# Designing a minibinder for a bacterial STAS domain-containing protein

The target is a STAS domain-containing protein from bacteria.

Target sequence: MKVITFGDIMDGGRSVFTSVATLDGARLKVAFEGEIRIDNPHKHLGRYLEELAEALADAEVEETLLDFTALRFCNSNGFYIIMDLTEAVYENTEGPVTVRRLREDDWQQETLAILIDIDEDPIRERTTFLDIDADET

Starting binder sequence: SPRIRKGLEELKAKAIELRGEFREQAEFYKDIEDEEERVRAAYGNPVVLELLKIFVKHYNLGKELKRMAGEGELPLAEEVMEILREILPN

Co-folded model of the target and the binder:
């Protein structure tokens, strides 16, 4: 099992953002947590994306879970983080991708499909949305 | 690549065309002080969602061009994002 963490950067004593990629055999999980309120997303993404891509190149991932159920808020700069992280998953893996999202969260329902670019055939063909209720987390 | 640059220009032009309608609706959101409430209201708006689609397409094409042309020279989707930032928080 390999764990890769993004968003350990503190600003004023607060964690800015956390994303955790867990690779366990042929199963990848990328979880998003907390609130994405970041001014300069590209400053910190490069190392995480590079480390993730290297780990995925050595693995033969057969299934992926993208888990947004612990993500409470995302500012406009946070869109870059979500787009770049999800793109890295789709570009460096094959097999089905499950996107787990909160049924009650309007922005997750309205925007996540757009942010991952669901209209593109390779993404659409691999992706299943799994909607869950907040009381089931 | 001339094809990718043409695509980027077409998406930017479409975003600019939508800007007028978007700004009329941005006036609706200015009085919502709570950031989360404002974002939730904005995401119910078809014009906002269409601009977000344009932003995503522009961003991805820009990254493709950057990979082909080398690093550091090409704008990412900042111009389209500037339009979106009239409603969406930073």
């Amino acid at each position: 099992m390999k764990v890769i963490t993004f968003g350990d950067i503190m600003d004023g004593g607060r964690s800015v953002f956390t994303s955790v990629a867990t690779l366990d055999g042929a199963r990848l999980k990328v979880a998003f947590e907390g609130e994405i309120r970041i001014d300069n997303p590209h400053k910190h993404l490069g190392r995480y994306l590079e480390e993730l891509a290297e780990a995925l190149a050595d693995a033969e991932v057969e299934e992926t879970l993208l888990d947004f159920t612990a993500l409470r808020f995302c500012n406009s700069n946070g869109f870059y983080i979500i787009m770049d992280l999800t793109e890295a998953v789709y570009e460096n893996t094959e097999g089905p991708v499950t996107v787990r999202r909160l049924r009650e969260d309007d922005w997750q329902q309205e925007t996540l499909a757009i942010l991952i670019d669901i209209d593109e055939d390779p993404i659409r063909e691999r992706t299943t949305f799994l909607d869950i209720d907040a009381d089931e987390t | 690549s001339p094809r990718i640059r043409k695509g980027l220009e077409e998406l930017k032009a479409k975003a600019i065309e939508l800007r007028g309608e978007f700004r009329e609706q941005a006036e609706f959101y200015k009085d919502i002080e709570d950031e989360e409430e404002r974002v939730r209201a904005a995401y119910g708006n078809p014009v906002v969602l269409e601009l977000l689609k344009i932003f995503v397409k522009h961003y991805n094409l820009g990254k493709e061009l950057k990979r082909m042309a080398g690093e550091g020279e090409l704008p990412l989707a900042e111009e389209v994002m500037e339009i979106l930032r009239e409603i969406l928080p930073n």

All structures and binding effects described here are predicted by computation, not measured in a laboratory.

## Round 1: K53F and A77E

In the starting design, our first reference, binder K53 rests against target I114 and binder A77 grazes target Y80. Do K53F and A77E compromise recognition of the target?

Yes, predicted recognition is severely compromised. The variant cannot be placed reliably on the target, so no contacts show which substitution is responsible.

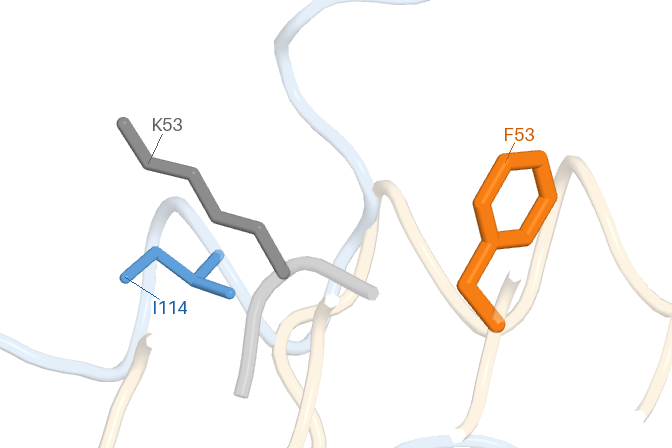
K53F near target I114, overlaid on the reference pose, with the old side chain gray, the new one orange and the target blue. Each close-up shows one of several predicted models, with close polar atoms joined by dashes; some don't hold up in repeat predictions, and the text doesn't count them.

## Round 2: Y59L and N90S

Binder Y59, in helix 3, lies against target Y80, M83 and D84 and hydrogen-bonds to D84. The backbone of binder N90 bonds to target N75. Any binding penalty from Y59L with N90S?

Yes, a penalty is predicted. Leucine still meets Y80 and M83 but cannot bond to D84, serine makes only faint contact, and the binder shifts. The lost hydrogen bonds may explain the cost.

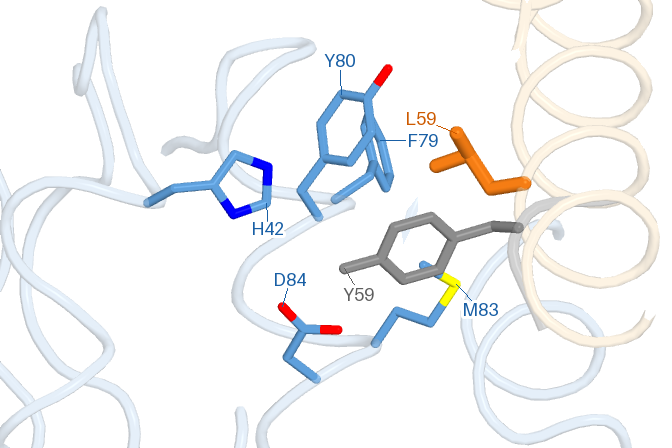
Y59L with target H42, F79, Y80, M83 and D84.

## Round 3: K53R and Y59F

Binder K53 touches target I114, while binder Y59 offers its hydroxyl to target D84. Would you estimate that K53R with Y59F improves, impairs or maintains binding?

It likely impairs binding greatly, and the prediction yields no dependable pose. Both substitutions look conservative, but arginine is bulkier than lysine and phenylalanine lacks the hydroxyl. Either difference could matter.

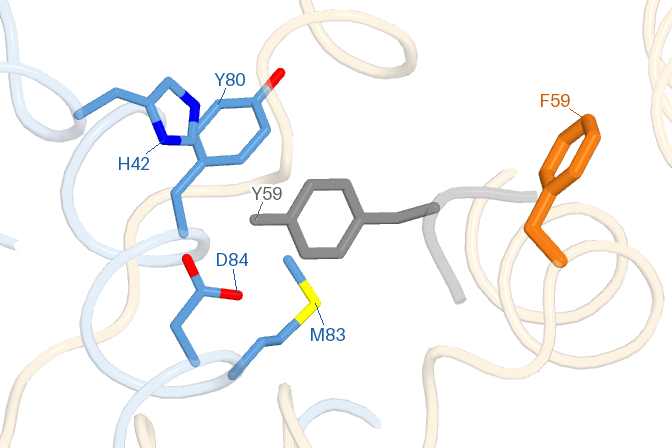
Y59F overlaid on the reference pose, with target H42, Y80, M83 and D84.

## Round 4: E36M and L88F

Binder E36, in helix 2, brushes target F73, and L88, in the binder's tail, sits against target F79. Do E36M and L88F compromise recognition?

Yes, modelled recognition suffers badly, and no trustworthy complex emerges. A larger ring might crowd F79, but the loss of glutamate cannot be ruled out as the cause.

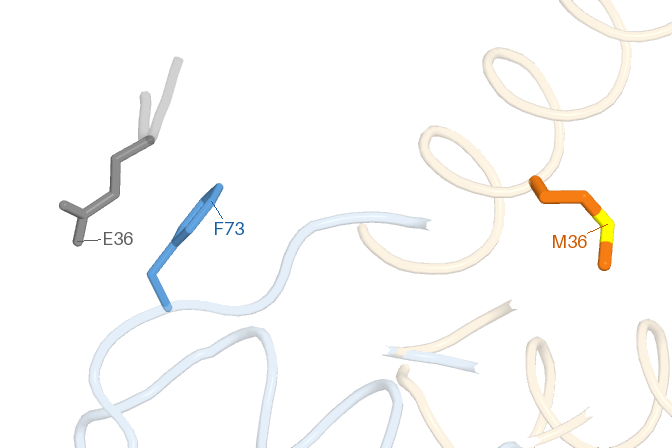
E36M overlaid on the reference pose, with target F73.

## Round 5: M68E and R85Y

Binder M68 has no lasting target contact, while R85, in helix 4, hydrogen-bonds to target N77. Any binding penalty from M68E with R85Y?

None is predicted, and no bonus either, so the reference stays. The tyrosine only skims target S76, N77 and Y80, and binder E78 loses its bond to Y80. The old hydrogen bonds appear dispensable.

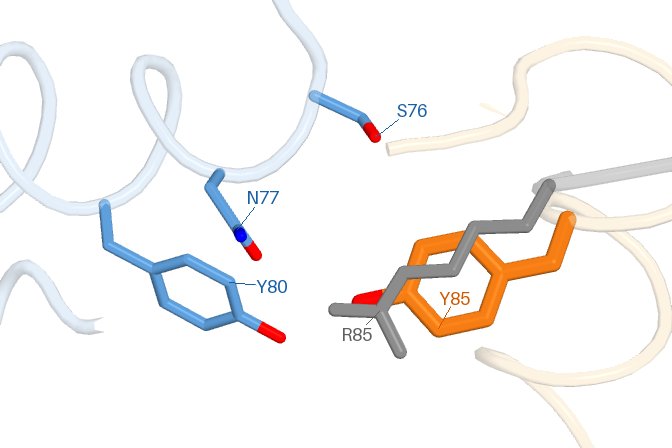
R85Y with target S76, N77 and Y80.

## Round 6: Y43E and Y59F

Binder Y43, in helix 2, nestles against target F79, W107 and T111, and binder Y59 bonds to target D84. Is Y43E with Y59F likely to improve, impair or maintain binding?

The pair is predicted to impair it sharply, leaving no reliable pose. An acid may be poorly suited to that aromatic patch. Y59F also featured in round 3, which makes it a suspect without isolating its effect.

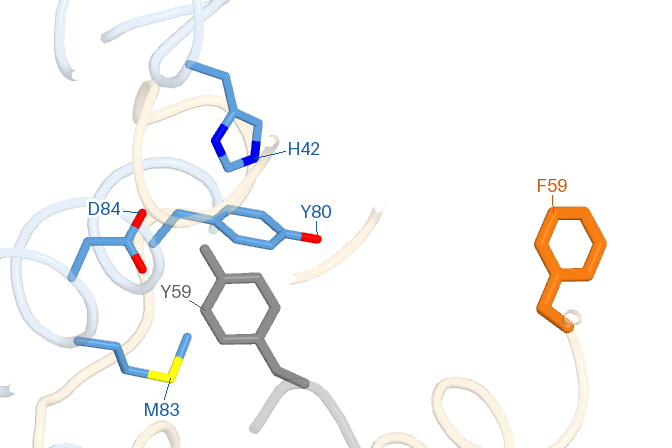
Y59F laid onto the reference pose beside target H42, Y80, M83 and D84.

## Round 7: Y43R and N60Q

Binder Y43 covers target F79, W107 and T111, and binder N60 hydrogen-bonds to target D117. Do Y43R and N60Q compromise recognition?

No, predicted recognition is essentially unaffected, and the reference stays. Arginine keeps the contact with W107, while glutamine just reaches target E87 and D117. A long, positive side chain can lie favorably against an aromatic ring, which may explain the tolerance.

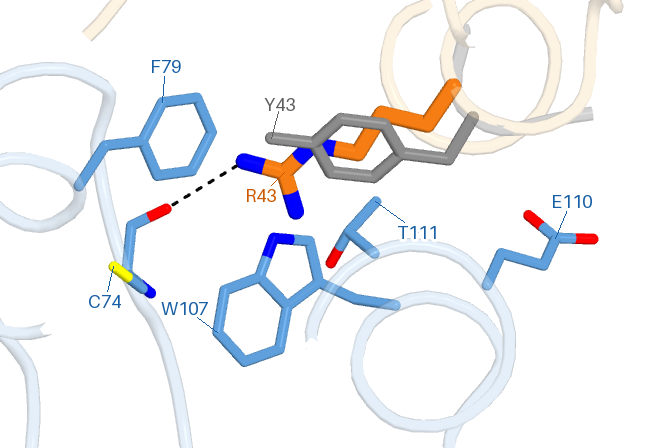
Y43R with target C74, F79, W107, E110 and T111.

## Round 8: F55Y and N60D

In helix 3, binder F55 presses against target F79, Y80 and M83, and binder N60 bonds to target D117. Any binding penalty from F55Y with N60D?

Yes, there is a computed penalty. The tyrosine gains a hydrogen bond to Y80 but leaves F79, and the aspartate sits near target E87 and D117. Repulsion between acids is a plausible cause, as is the lost aromatic contact.

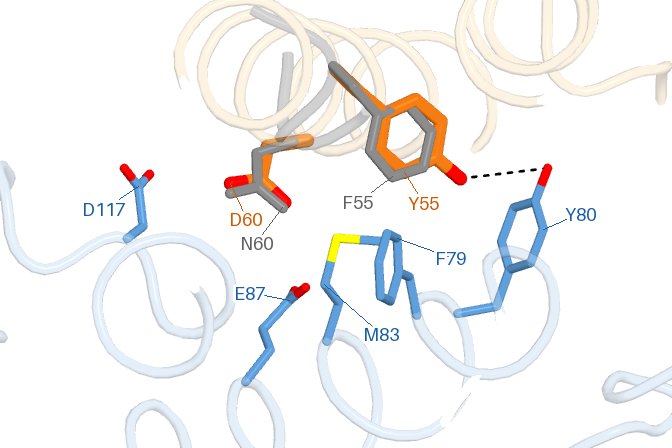
F55Y and N60D with target F79, Y80, M83, E87 and D117.

## Round 9: L49V and V56F

Binder L49 meets target E110 and I114, while binder V56 fits among target M83, I114, L115 and D117. Would you expect L49V with V56F to improve, impair or maintain binding?

Predicted binding is greatly impaired, with no convincing placement of the binder. Phenylalanine may overfill the space at 56, or valine may fall short at 49.

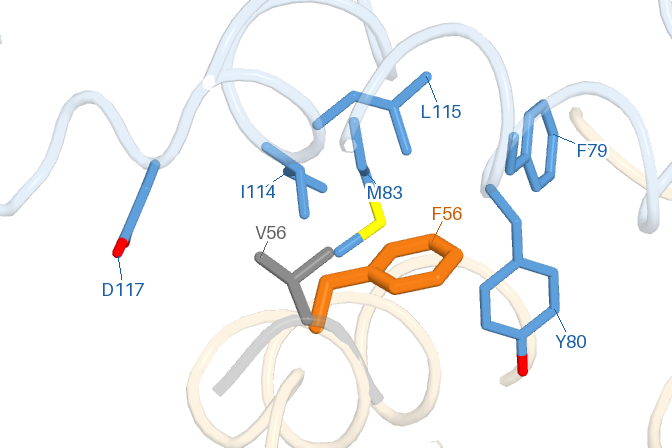
V56F with target F79, Y80, M83, I114, L115 and D117.

## Round 10: V39F and R85Y

Binder V39, in helix 2, touches target F73, and binder R85 bonds to target N77. Do V39F and R85Y compromise recognition?

No, predicted recognition improves, and both enter the reference. The phenylalanine spans target F73, N75 and S76, while the tyrosine grazes target Y80. Wider coverage by the ring may help, but the gain belongs to the pair, since neither is tested alone here.

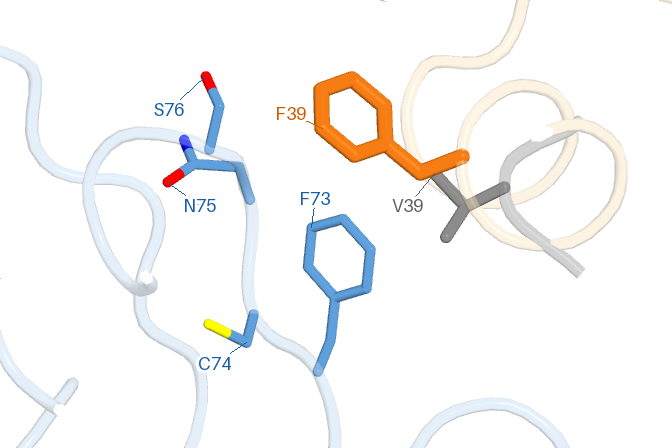
V39F with target F73, C74, N75 and S76.

## Round 11: I87V

Binder I87, in helix 4, makes no persistent contact with the target. Any binding penalty from trimming it with I87V?

None; the prediction is a bonus, and I87V is carried forward. Valine also stays off the target. Elsewhere, binder Y43 gains a hydrogen bond to target S76 and binder R67 forms salt bridges with target E87 and E91, though some other contacts lapse. The effect is probably indirect, perhaps through how the helices settle together.

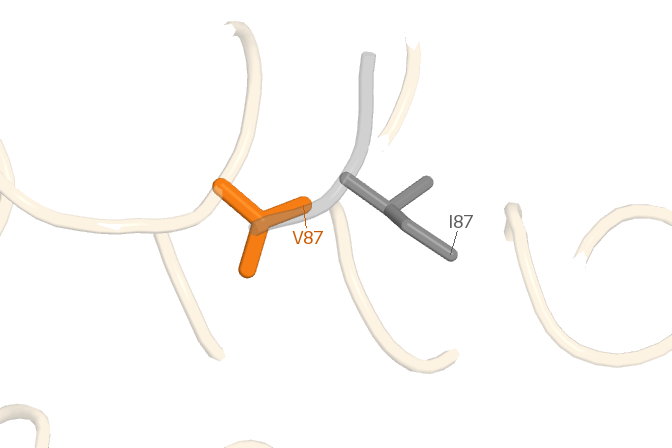
I87V, with no target residue close enough to draw.

## Round 12: E35V and N90D

Binder E35 forms a salt bridge with target R37 and leans on target F73. Binder N90 now lightly touches target S76 and N77. What is your estimate: does E35V with N90D improve, impair or maintain binding?

It likely impairs binding, by a large computed margin. Valine gives up the salt bridge and scarcely reaches F73, aspartate only brushes S76, and binder Y43 and P89 lose their bonds to S76. The missing charge pair is a reasonable explanation, though an extra acid in the tail may contribute.

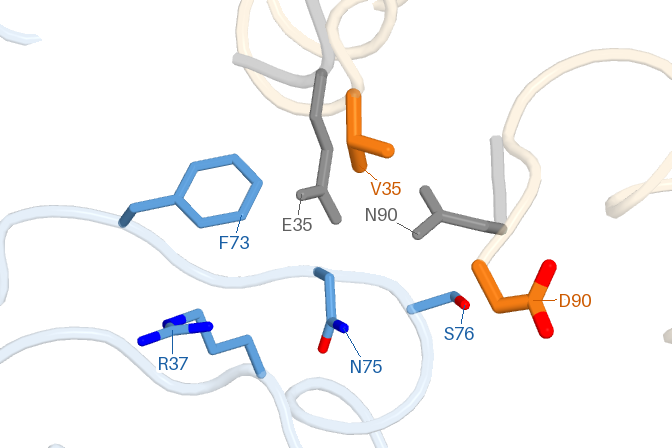
N90D and E35V with target R37, F73, N75 and S76.

## Round 13: E17A

Binder E17 lies in helix 1, without a regular partner on the target. Does E17A compromise recognition?

No, modelled recognition is about the same, and the reference keeps E17. Alanine finds no partner either, suggesting that this side chain matters little to the interface.

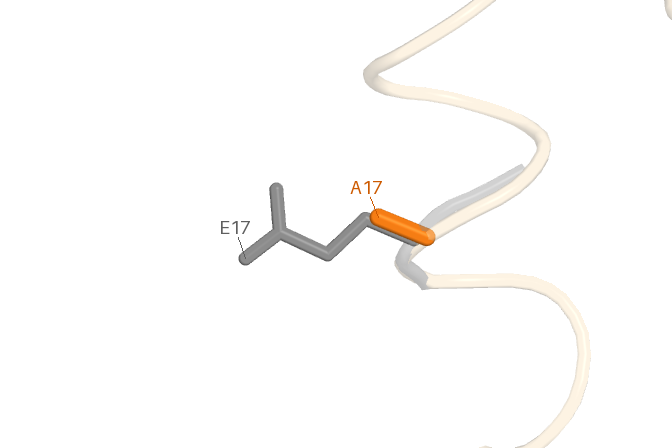
E17A, with no target residue near enough to show.

## Round 14: E17A and G20E

Binder G20, like E17, sits in helix 1 and does not engage the target. Any binding penalty from E17A with G20E?

Yes, a penalty is predicted. Because E17A alone is neutral, G20E is the likely cause. Neither new residue holds a target contact, so the interface offers no explanation; glutamate may fit poorly within the binder where glycine needs almost no room.

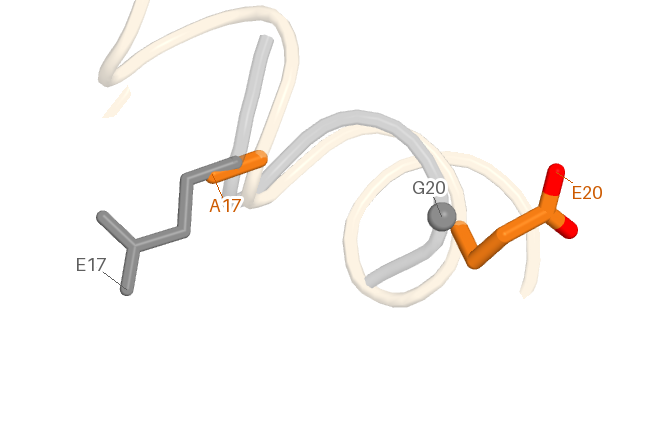
E17A and G20E, with no target residue within drawing range.

## Round 15: E35H and K53V

Binder E35 pairs with target R37 and touches target F73, while binder K53 lies along target I114. Should E35H with K53V improve, impair or maintain binding?

It is predicted to impair binding heavily. The binder adopts a different pose in which neither new residue keeps hold of the target. Histidine lacks the negative charge and valine lacks lysine's reach, so either could be responsible.

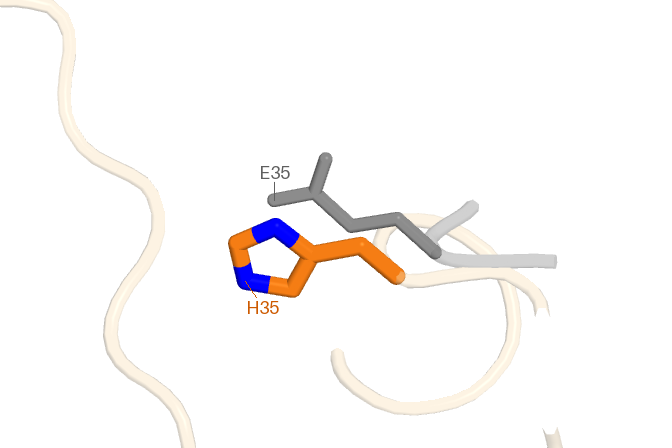
E35H, with the old binder laid onto the new pose and no target residue close enough to draw.

## Round 16: K66Y and L74R

Neither binder K66, in helix 3, nor binder L74, in helix 4, consistently touches the target. Do K66Y and L74R compromise recognition?

No, computed recognition improves, and this variant becomes the reference. The new side chains also lack lasting target contacts. However, binder L84 and Y85 gain backbone hydrogen bonds to target Y80, and Y85 settles against target H42. The pair may act by adjusting how helix 4 sits.

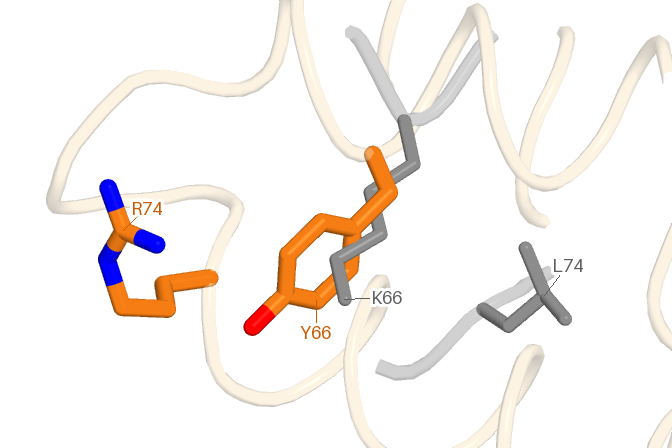
K66Y and L74R, with no target residue near enough to show.

## Round 17: F39V

Binder F39 now touches target F73, C74, N75, F79 and W107. Any binding penalty from restoring valine with F39V?

None is predicted, and no bonus either, so F39 stays. Valine keeps F73 and N75, while binder E36 gains a salt bridge to target R37 and binder R40 bonds to the backbone of target R72. These gains may compensate. The ring appears unnecessary in this setting, a reason not to credit it alone for round 10.

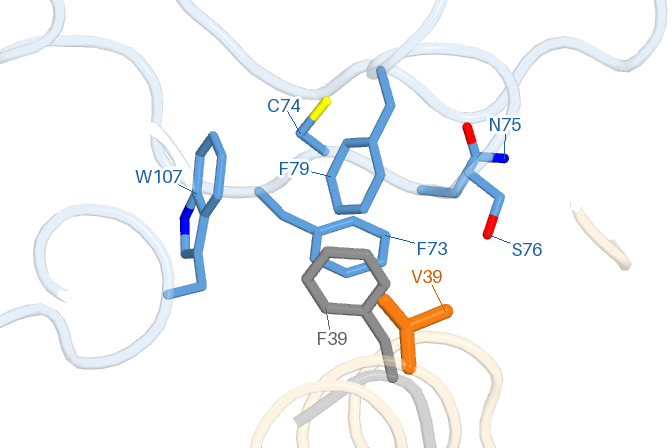
F39V with target F73, C74, N75, S76, F79 and W107.

## Round 18: F39V and N90V

Binder F39 covers the patch around target F73, and binder N90 now hydrogen-bonds to target S76 and N77. Would you estimate that F39V with N90V improves, impairs or maintains binding?

It likely maintains binding, according to the prediction, and the reference stands. Binder V39 still touches F73, and binder V90 bonds to S76 through its backbone. Read alongside round 17, this suggests that the asparagine side chain is dispensable.

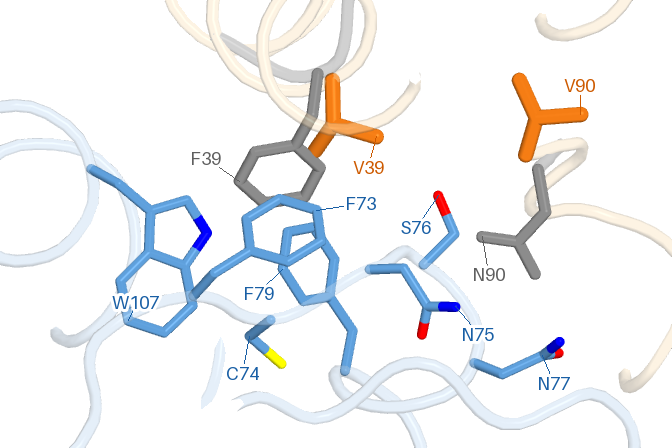
F39V and N90V with target F73, C74, N75, S76, N77, F79 and W107.

## The resulting design

The best design is the reference from round 16, carrying V39F, K66Y, L74R, R85Y and I87V. Its predicted binding is far better than that of the starting design, and its interface is modelled with confidence.

Final binder sequence: SPRIRKGLEELKAKAIELRGEFREQAEFYKDIEDEEERFRAAYGNPVVLELLKIFVKHYNLGKELYRMAGEGERPLAEEVMEILYEVLPN

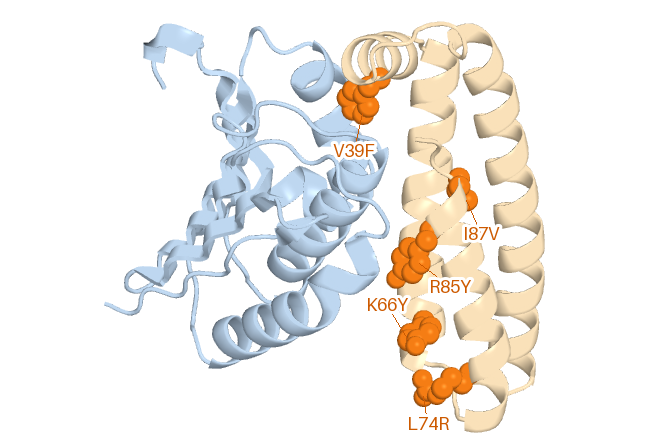
The whole final complex, with the target pale blue, the binder pale orange and the side chains that differ from the start as orange spheres.

## What this target wants from a binder

The predictions favor a hydrophobic face on helix 3, where binder L49, L52, F55 and V56 cover target F79, Y80, M83, I114 and L115. Beside them, they favor keeping binder K53 against target I114 and binder Y59 bonded to target D84. Every variant altering 49, 53, 55, 56 or 59 fares worse, although each carries two substitutions, so individual blame is uncertain.

Around this core, the models favor complementary charges: an acid at binder 35 for target R37, and bases at binder 40, 57, 63 and 67 for target D105, D117, E120, D84 and E87. There is more freedom elsewhere in the binder. In the combinations tried, position 39 accepts valine or phenylalanine, 43 and 85 accept tyrosine or arginine, and 90 accepts asparagine or valine. Positions outside the interface also count, with V87 and the Y66 and R74 pair improving predicted binding.

The predictions argue against glutamate at binder 20. With less certainty, because the evidence comes from pairs, they also discourage acids at 43, 60 or 90, phenylalanine at 56 or 88, and removal of the charge at 35 or the hydroxyl at 59.